# Antibody substitutions against an HscB co-chaperone domain

The target was the co-chaperone HscB C-terminal oligomerisation domain-containing protein from Tremellales.

Target sequence: MARELSGRVNKAYDVLGNPLKRAEYILSVHGLRSEETDSLTDPTLLAEILEAREELEEAASHDEVEEIRKANHEKVEETIAAIKEAFSSEPPDFEGARTLAIQLKYWLGLEAAAKEWTPK

Starting antibody Fv, numbered sequentially along each chain: VH: QVQLVQSGAEVKKPGSSVKVSCKSSGGDISDASFSWVRQAPGQGLDWMGGIIVVFDITAYAQKFQGRVTISADIFSNTAYMELNSLTSEDTAVYFCARGRRKFSIGTLAVWGQGTTVTVSS VL: QSALTQPPAVSGTPGQRVTISCSGSDSFFGRASINWYQQFPGTAPKLLIYSNSKRPSVVPDRFSGSKSGTSASLAISGLQSEDEAEYYCAATDRSGRYEVFGGGTQLTVL

Predicted starting complex, target first:
Amino acid sequence: MARELSGRVNKAYDVLGNPLKRAEYILSVHGLRSEETDSLTDPTLLAEILEAREELEEAASHDEVEEIRKANHEKVEETIAAIKEAFSSEPPDFEGARTLAIQLKYWLGLEAAAKEWTPK
Amino acid sequence: QVQLVQSGAEVKKPGSSVKVSCKSSGGDISDASFSWVRQAPGQGLDWMGGIIVVFDITAYAQKFQGRVTISADIFSNTAYMELNSLTSEDTAVYFCARGRRKFSIGTLAVWGQGTTVTVSS
Amino acid sequence: QSALTQPPAVSGTPGQRVTISCSGSDSFFGRASINWYQQFPGTAPKLLIYSNSKRPSVVPDRFSGSKSGTSASLAISGLQSEDEAEYYCAATDRSGRYEVFGGGTQLTVL
Repeated sequence: MARELSGRVNKAYDVLGNPLKRAEYILSVHGLRSEETDSLTDPTLLAEILEAREELEEAASHDEVEEIRKANHEKVEETIAAIKEAFSSEPPDFEGARTLAIQLKYWLGLEAAAKEWTPK
Repeated sequence: QVQLVQSGAEVKKPGSSVKVSCKSSGGDISDASFSWVRQAPGQGLDWMGGIIVVFDITAYAQKFQGRVTISADIFSNTAYMELNSLTSEDTAVYFCARGRRKFSIGTLAVWGQGTTVTVSS
Repeated sequence: QSALTQPPAVSGTPGQRVTISCSGSDSFFGRASINWYQQFPGTAPKLLIYSNSKRPSVVPDRFSGSKSGTSASLAISGLQSEDEAEYYCAATDRSGRYEVFGGGTQLTVL
């Protein structure tokens, strides 16, 4: 019963096409929730994110921003793939998926910031 | 304005270690990144490694992995590089450099004067 | 064996424009940010160009950089005798964990 219900919800969520919201829903069903106050604790990942934001802040042209967006998109796709792998492992790595979902929020935030970027 | 002053020249025997200091003035190193770059006589620039000081994140070039240690002391505002198991092939000028960015290594905006290390028997 | 290839030497005459090339493998170079350094004998290198084409304010505007595909160029217009130096391209990437130098190019002003 629980497996069948989870499968039906996943199909509906796949139709909506938002990987972060899908991951957050699956985690909430297993008692793990991504909260607004959640933050990265891995200093290496935090340094990478902060560098990417500094690069965007210093960008001087739409061409530079597009290069930043392309690199960031690869990070988004890699993180989504890692979340799928965490849910597919035996047993599922729900804590790993939660950490990756927090990371995905940061990369999606940078994508949004790049879309809103304007010269000076 | 940031200036980097390195420790003086050293003469070392094979098998020993050297530790070069790089003192920063005009800027706090806690929000900086540093690299160490060496140049053997008549040769090009050879990046050894670097540090993102606030996170104590180090990275090393593969050829120096296991022999080099890079560190920083925020209280003395000084970066350090220690190279172990010296051979004559380590004879070079060793430069420290401050990165342009806070959270990444590379793009070396400010350079120290260099420290000559001579390894001979 | 550097991941970046530069010609070992180039020359020019005062007033002319000279270019120094830098190339690398497709997978490495395509995402790299290219820097250029100038080094006079017996001195430390100096950052000349960063982020492919940006110039620090203290560097004269006759120095310019560009990057296209797997190649980058440093151009020096209005060549002067004091431009005689060694020039290094260097690459770093978004991971922020390394910088790789090219082999260097000796510029001679005839």

All structures and effects described here were computed, not measured in experiments.

## Heavy Ile52Tyr and Phe103Asn

Adding heavy Ile52Tyr and Phe103Asn was predicted to weaken binding greatly, leaving no reliable docking. Phe103 in CDR-H3 had covered target Ala47, Leu50 and Glu51, while Ile52 in CDR-H2 only grazed Ala47. A small amide probably suited this partly hydrophobic patch poorly, though the bulkier Tyr52 could also have interfered.

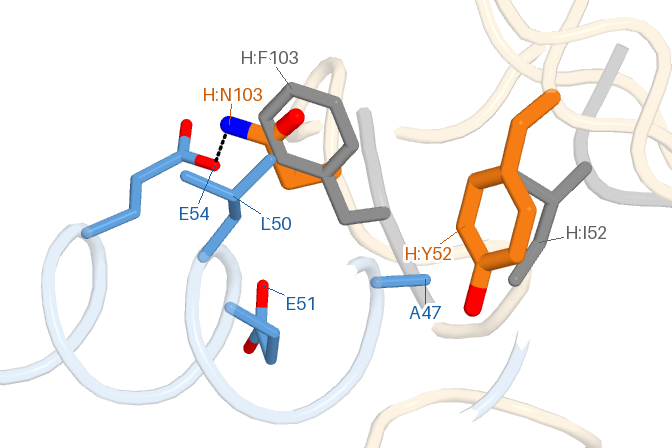
Heavy Phe103Asn and Ile52Tyr near target Ala47, Leu50, Glu51 and Glu54, with old side chains gray, new ones orange and target residues blue. The close-ups each come from a single predicted structure, whose polar contacts are dashed; the text follows the consensus of the predictions, so the two can differ.

## Heavy Phe103Tyr and Ser104Ala

Predicted binding strength for the heavy Phe103Tyr and Ser104Ala mutant seemed level with the starting design, still the current lead. Tyr103 kept the ring's contacts and also reached target Glu54. Ala104 still touched target Glu51 but lacked serine's hydrogen bond, and heavy Arg101 lost contact with Glu55. Gains and losses may have cancelled.

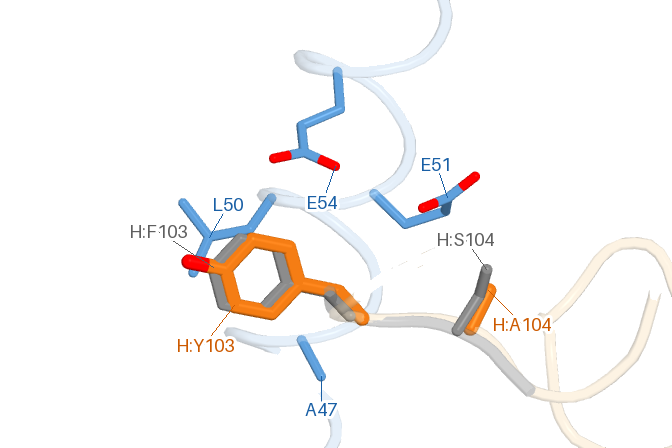
Heavy Phe103Tyr and Ser104Ala beside target Ala47, Leu50, Glu51 and Glu54.

## Heavy Ser104Arg and Thr107Ser

The modelled complex bearing heavy Ser104Arg and Thr107Ser was likely tighter than that of the current lead, and both substitutions were kept. Arg104 lay against target Glu51 without the former hydrogen bond, and neither residue at 107 made steady contact. Light Arg31 gained a salt bridge to target Glu78, while heavy Arg100 lost its bridge to Glu58. Extra positive charge plausibly suited the acidic surface, although Arg104 formed no salt bridge itself.

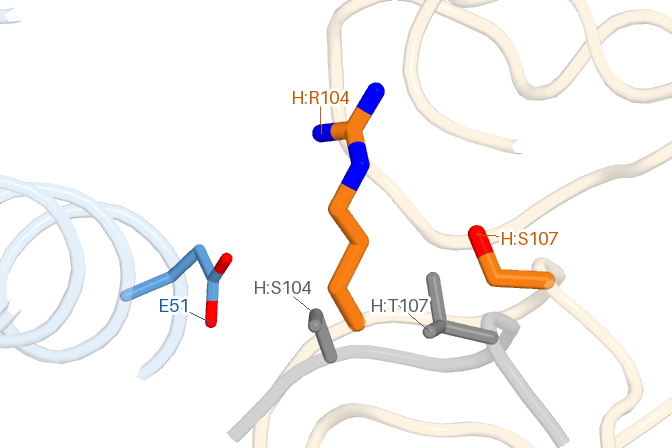
Heavy Ser104Arg and Thr107Ser with target Glu51.

## Heavy Phe55Tyr and light Arg94Asn

Following heavy Phe55Tyr and light Arg94Asn, the complex was predicted to be far less stable and could not be placed with confidence. Phe55 in CDR-H2 had rested on target Leu46, Ala47 and Leu50, where a hydroxyl might be costly to bury. Arg94 in CDR-L3 had bridged to target Glu78, despite lying near the like-charged Lys75. Either change could have been responsible.

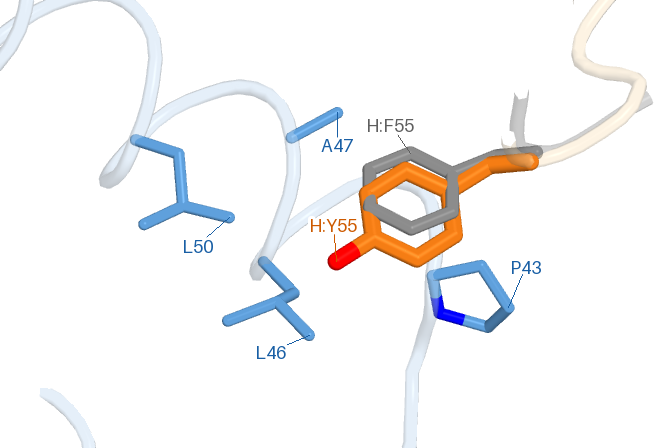
Heavy Phe55Tyr beside target Pro43, Leu46, Ala47 and Leu50.

## Heavy Gly99Glu and Arg104Ser

The heavy Gly99Glu and Arg104Ser mutant, built from the current lead, was predicted to be the much weaker binder, with no dependable binding mode. Arg104 had touched target Glu51, whereas Gly99 had no steady contact. Because the starting design had docked with Ser104, Glu99 was the stronger suspect: it may have distorted CDR-H3 or repelled the target's glutamates.

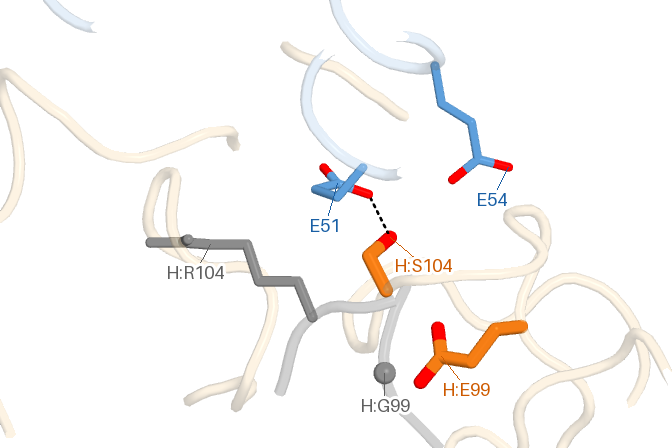
Heavy Arg104Ser and Gly99Glu near target Glu51 and Glu54.

## Heavy Phe103Leu and light Arg97Gln

Adding heavy Phe103Leu and light Arg97Gln was expected to make binding far weaker, and the docking became uncertain. Phe103 had spanned target Ala47, Leu50, Glu51 and Glu54, and Arg97 in CDR-L3 had touched Thr44. Leucine may have been a poor stand-in for a broad, flat ring, but the lost positive charge was an equally open explanation.

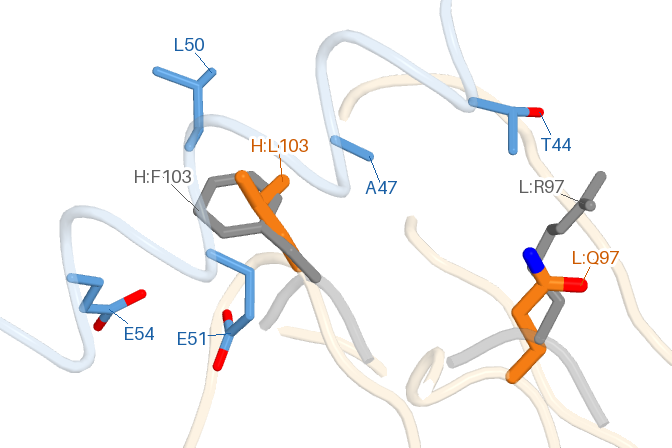
Heavy Phe103Leu and light Arg97Gln near target Thr44, Ala47, Leu50, Glu51 and Glu54.

## Heavy Ile57His and Arg104Asn

Predicted binding strength for the heavy Ile57His and Arg104Asn mutant seemed lower than for the current lead. His57 in CDR-H2 traded contact with target Pro43 for a hydrogen bond to Thr44, and Asn104 hydrogen-bonded to Glu51. Heavy Arg100 regained its bridge to target Glu58, but heavy Arg101 lost one to Glu54. The new hydrogen bonds apparently did not repay the lost charge and nonpolar contact.

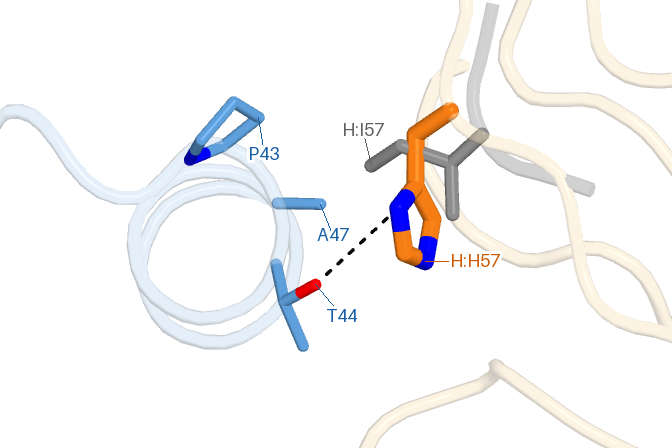
Heavy Ile57His beside target Pro43, Thr44 and Ala47.

## Heavy Ile57Leu and light Gly30Arg

The complex bearing heavy Ile57Leu and light Gly30Arg was predicted to be tighter, and this mutant became the current lead. Where Gly30 in CDR-L1 had made no steady contact, arginine formed a salt bridge with target Glu74, as light Arg94 now did too. Leu57 only brushed target Pro43, Thr44 and Ala47, whereas isoleucine had sat against Pro43. The added bridges were the likelier cause, though neither substitution was tested alone.

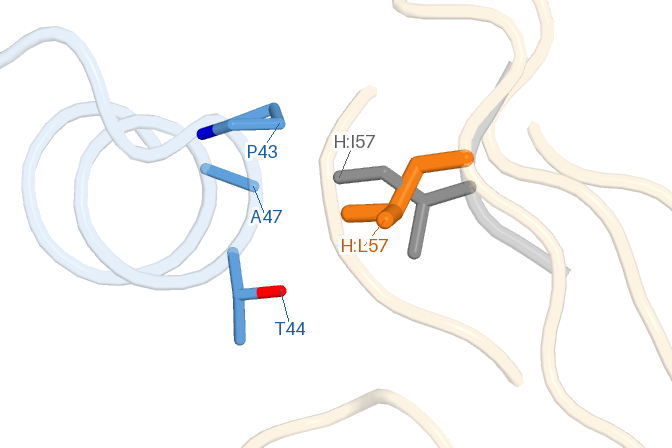
Heavy Ile57Leu beside target Pro43, Thr44 and Ala47.

## Heavy Phe103Gly and light Ser95Gly

Following heavy Phe103Gly and light Ser95Gly, the modelled complex was much less stable and had no trustworthy arrangement. Ser95 in CDR-L3 had lacked steady contact, so stripping the ring from the patch around target Leu50 probably mattered more. Two new glycines could also have loosened the loops.

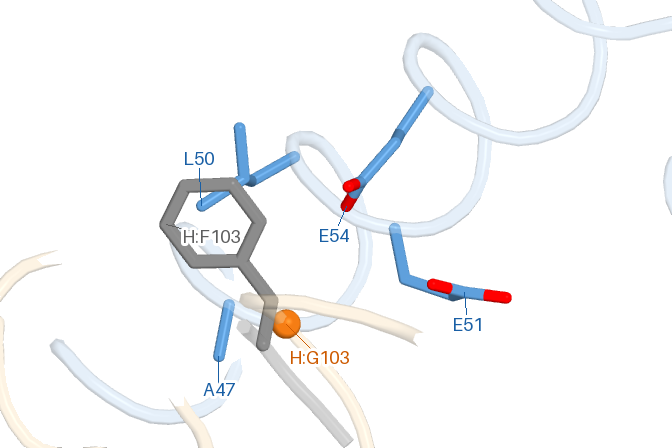
Heavy Phe103Gly near target Ala47, Leu50, Glu51 and Glu54.

## Heavy Arg101Tyr and light Arg31Asn

The mutant with heavy Arg101Tyr and light Arg31Asn was predicted to be far weaker than the current lead and did not dock convincingly. Arg101 in CDR-H3 had bridged to target Glu51, Glu54 and Glu58, and Arg31 in CDR-L1 to Glu74 and Glu78. Neutral replacements presumably removed anchors at both acidic clusters at once.

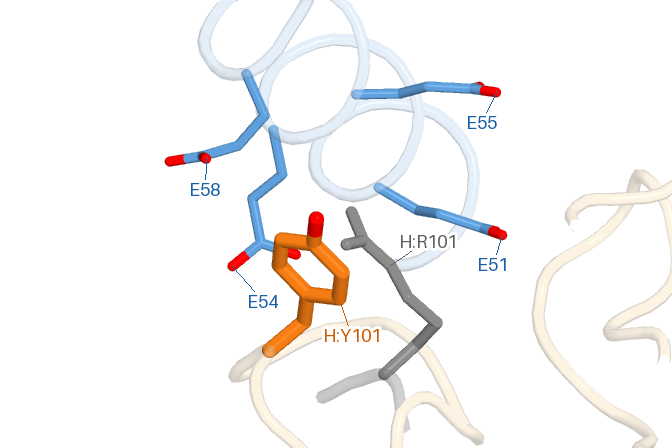
Heavy Arg101Tyr near target Glu51, Glu54, Glu55 and Glu58.

## Heavy Phe103Asp and light Arg31Phe

Adding heavy Phe103Asp and light Arg31Phe was predicted to loosen binding severely, with no credible placement on the target. Aspartate put negative charge where the ring had met target Leu50, Glu51 and Glu54, inviting repulsion. Phe31 could not replace arginine's salt bridges to target Glu74 and Glu78. Both changes may have contributed.

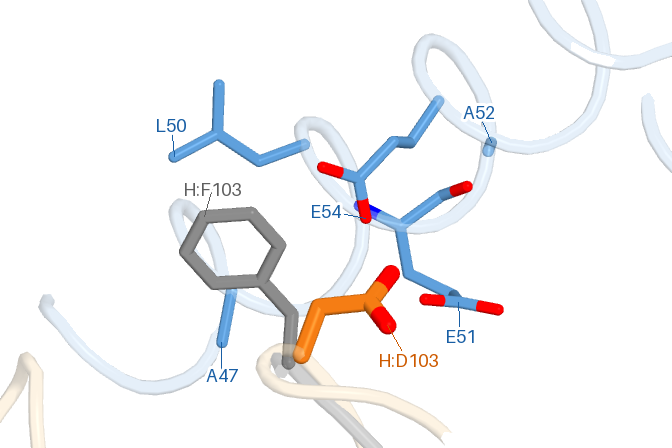
Heavy Phe103Asp, laid onto the earlier design's pose, with target Ala47, Leu50, Glu51, Ala52 and Glu54.

## Light Arg31Thr and Ser95Pro

Predicted binding strength for the light Arg31Thr and Ser95Pro mutant seemed far below the current lead's. Thr31 made no steady contact, forfeiting the bridges to target Glu74 and Glu78, and light Arg30 also lost Glu74. Pro95 merely grazed target Glu51, and heavy-chain contacts shifted. The result suggested that CDR-L1 needed its charge, although proline may also have reshaped CDR-L3.

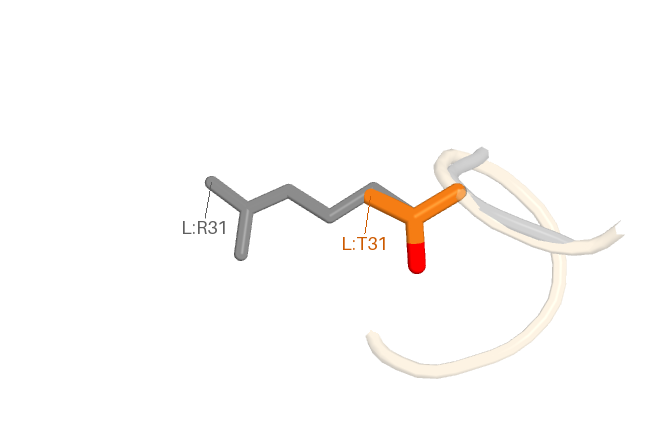
Light Arg31Thr, with the old binder laid onto the new pose and no target residue close enough to draw.

## Light Arg94Ser and Arg97Tyr

The modelled complex bearing light Arg94Ser and Arg97Tyr was likely much looser than that of the current lead. Ser94 only skimmed target Glu48, abandoning the bridges to Glu74 and Glu78, and light Arg30 again lost Glu74. Tyr97 kept contact with target Thr44 and added a hydrogen bond to its backbone. Neither that bond nor relief from the like-charged target Lys75 appeared to compensate.

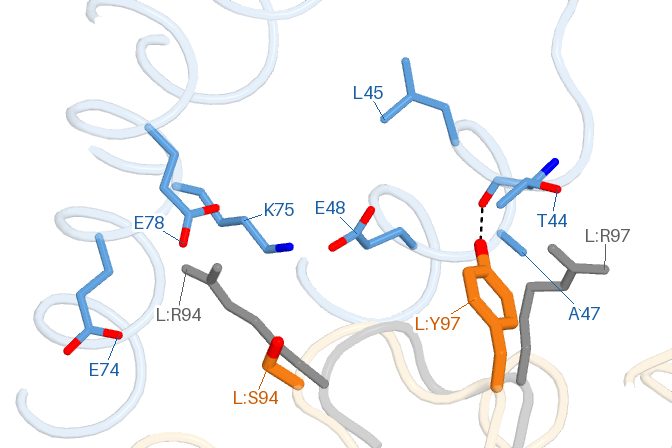
Light Arg94Ser and Arg97Tyr with target Thr44, Leu45, Ala47, Glu48, Glu74, Lys75 and Glu78.

## Heavy Phe55Tyr and Leu57Tyr

Following heavy Phe55Tyr and Leu57Tyr, predicted stability fell sharply and no reliable complex emerged. Phe55 had covered target Leu46, Ala47 and Leu50, with Leu57 lightly touching Pro43, Thr44 and Ala47. Two tyrosines may have been too bulky or polar here. This second setback involving Tyr55 strengthened the suspicion against it without isolating it.

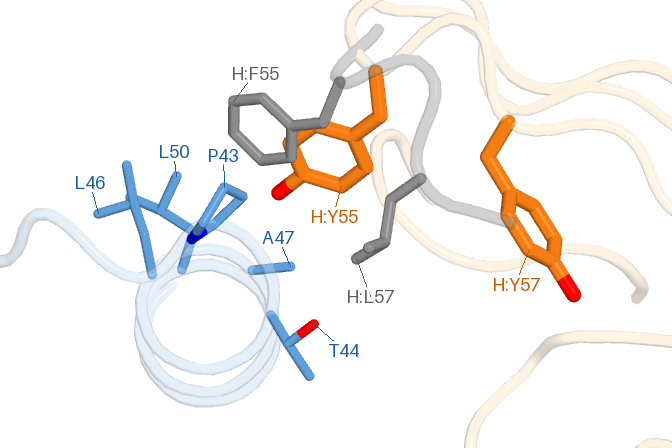
Heavy Phe55Tyr and Leu57Tyr near target Pro43, Thr44, Leu46, Ala47 and Leu50.

## Heavy Val54Thr and Phe103Tyr

The heavy Val54Thr and Phe103Tyr mutant was predicted to be a stronger binder than the current lead, and replaced it. Tyr103 touched the same target residues as phenylalanine, and position 54 in CDR-H2 remained without steady contact. Elsewhere, heavy Phe55 gained contact with target Pro43 and heavy Lys102 bridged to Glu54. Since Tyr103 had earlier appeared in a neutral pair, the benefit may have been indirect and could not be assigned to either substitution.

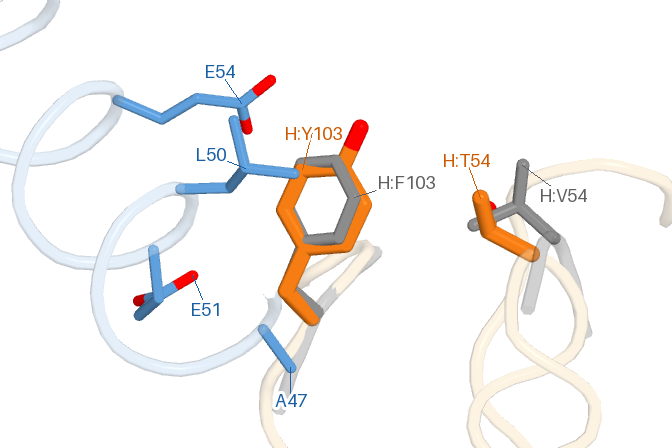
Heavy Phe103Tyr and Val54Thr with target Ala47, Leu50, Glu51 and Glu54.

## Heavy Ser30Arg and light Ser95Asn

Adding heavy Ser30Arg and light Ser95Asn made essentially no difference to predicted binding, so neither was kept. Heavy Arg30 in CDR-H1, like the serine, found no steady partner. Asn95 made fuller contact with target Glu48 and hydrogen-bonded to Lys75, but heavy Lys102 lost its bridge to Glu54, perhaps offsetting that gain.

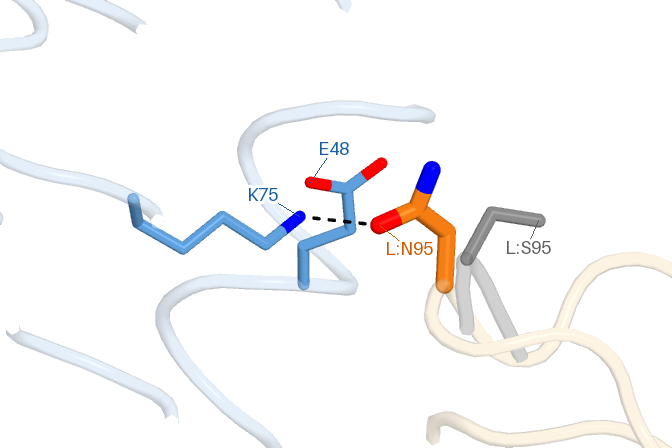
Light Ser95Asn beside target Glu48 and Lys75.

## Heavy Arg101Gln and light Arg94Leu

Predicted binding strength for the heavy Arg101Gln and light Arg94Leu mutant seemed far lower than for the current lead, and its docking was unresolved. Arg101 had bridged to target Glu51 and Glu58, and Arg94 to Glu74 and Glu78. Neither replacement carried a charge, which probably weakened the hold on both clusters.

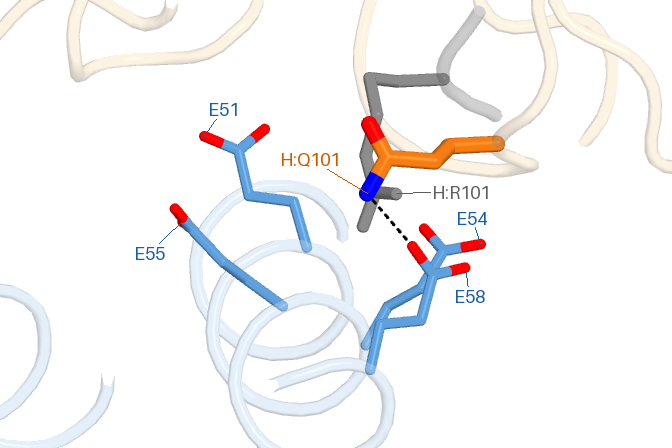
Heavy Arg101Gln near target Glu51, Glu54, Glu55 and Glu58.

## The resulting design and the target's preferences

The best design carried heavy Val54Thr, Ile57Leu, Phe103Tyr, Ser104Arg and Thr107Ser, plus light Gly30Arg. It was predicted to bind far better than the starting antibody, with moderate confidence in the modelled interface.

Final sequences: VH: QVQLVQSGAEVKKPGSSVKVSCKSSGGDISDASFSWVRQAPGQGLDWMGGIIVTFDLTAYAQKFQGRVTISADIFSNTAYMELNSLTSEDTAVYFCARGRRKYRIGSLAVWGQGTTVTVSS VL: QSALTQPPAVSGTPGQRVTISCSGSDSFFRRASINWYQQFPGTAPKLLIYSNSKRPSVVPDRFSGSKSGTSASLAISGLQSEDEAEYYCAATDRSGRYEVFGGGTQLTVL

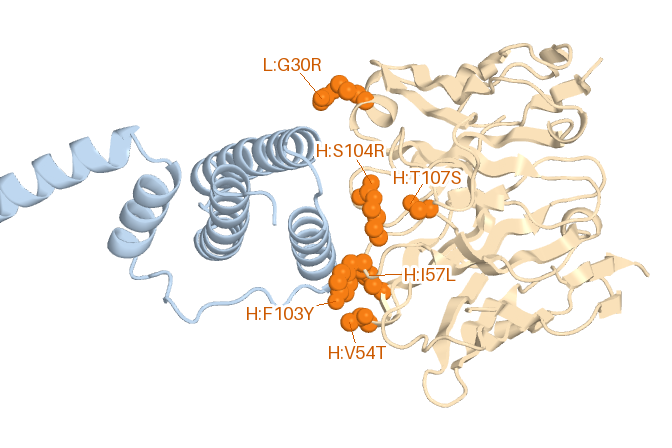
The final complex, with the target pale blue, the binder pale orange and side chains that differ from the start as orange spheres.

The predictions favored aromatic rings on the target's helical patch from Pro43 to Leu50: phenylalanine at heavy 55 and phenylalanine or tyrosine at heavy 103, with an aliphatic residue at heavy 57 alongside.

Around that patch, they favored long, positive side chains facing glutamates. Heavy Arg101 and Lys102 paired with target Glu51, Glu54 and Glu58, and heavy Arg104 lay against Glu51. Light Arg30, Arg31 and Arg94 converged on target Glu74 and Glu78, while light Lys54, never varied, paired with Glu64.

With the caveat that every substitution came in a pair, the predictions argued against nonaromatic residues at heavy 103, tyrosine at heavy 55, new acidic residues in CDR-H3, and neutral replacements at heavy 101, light 31 or light 94. Mutants that gained hydrogen bonds while giving up salt bridges showed no predicted benefit, and neither did the one that added an arginine with no target partner.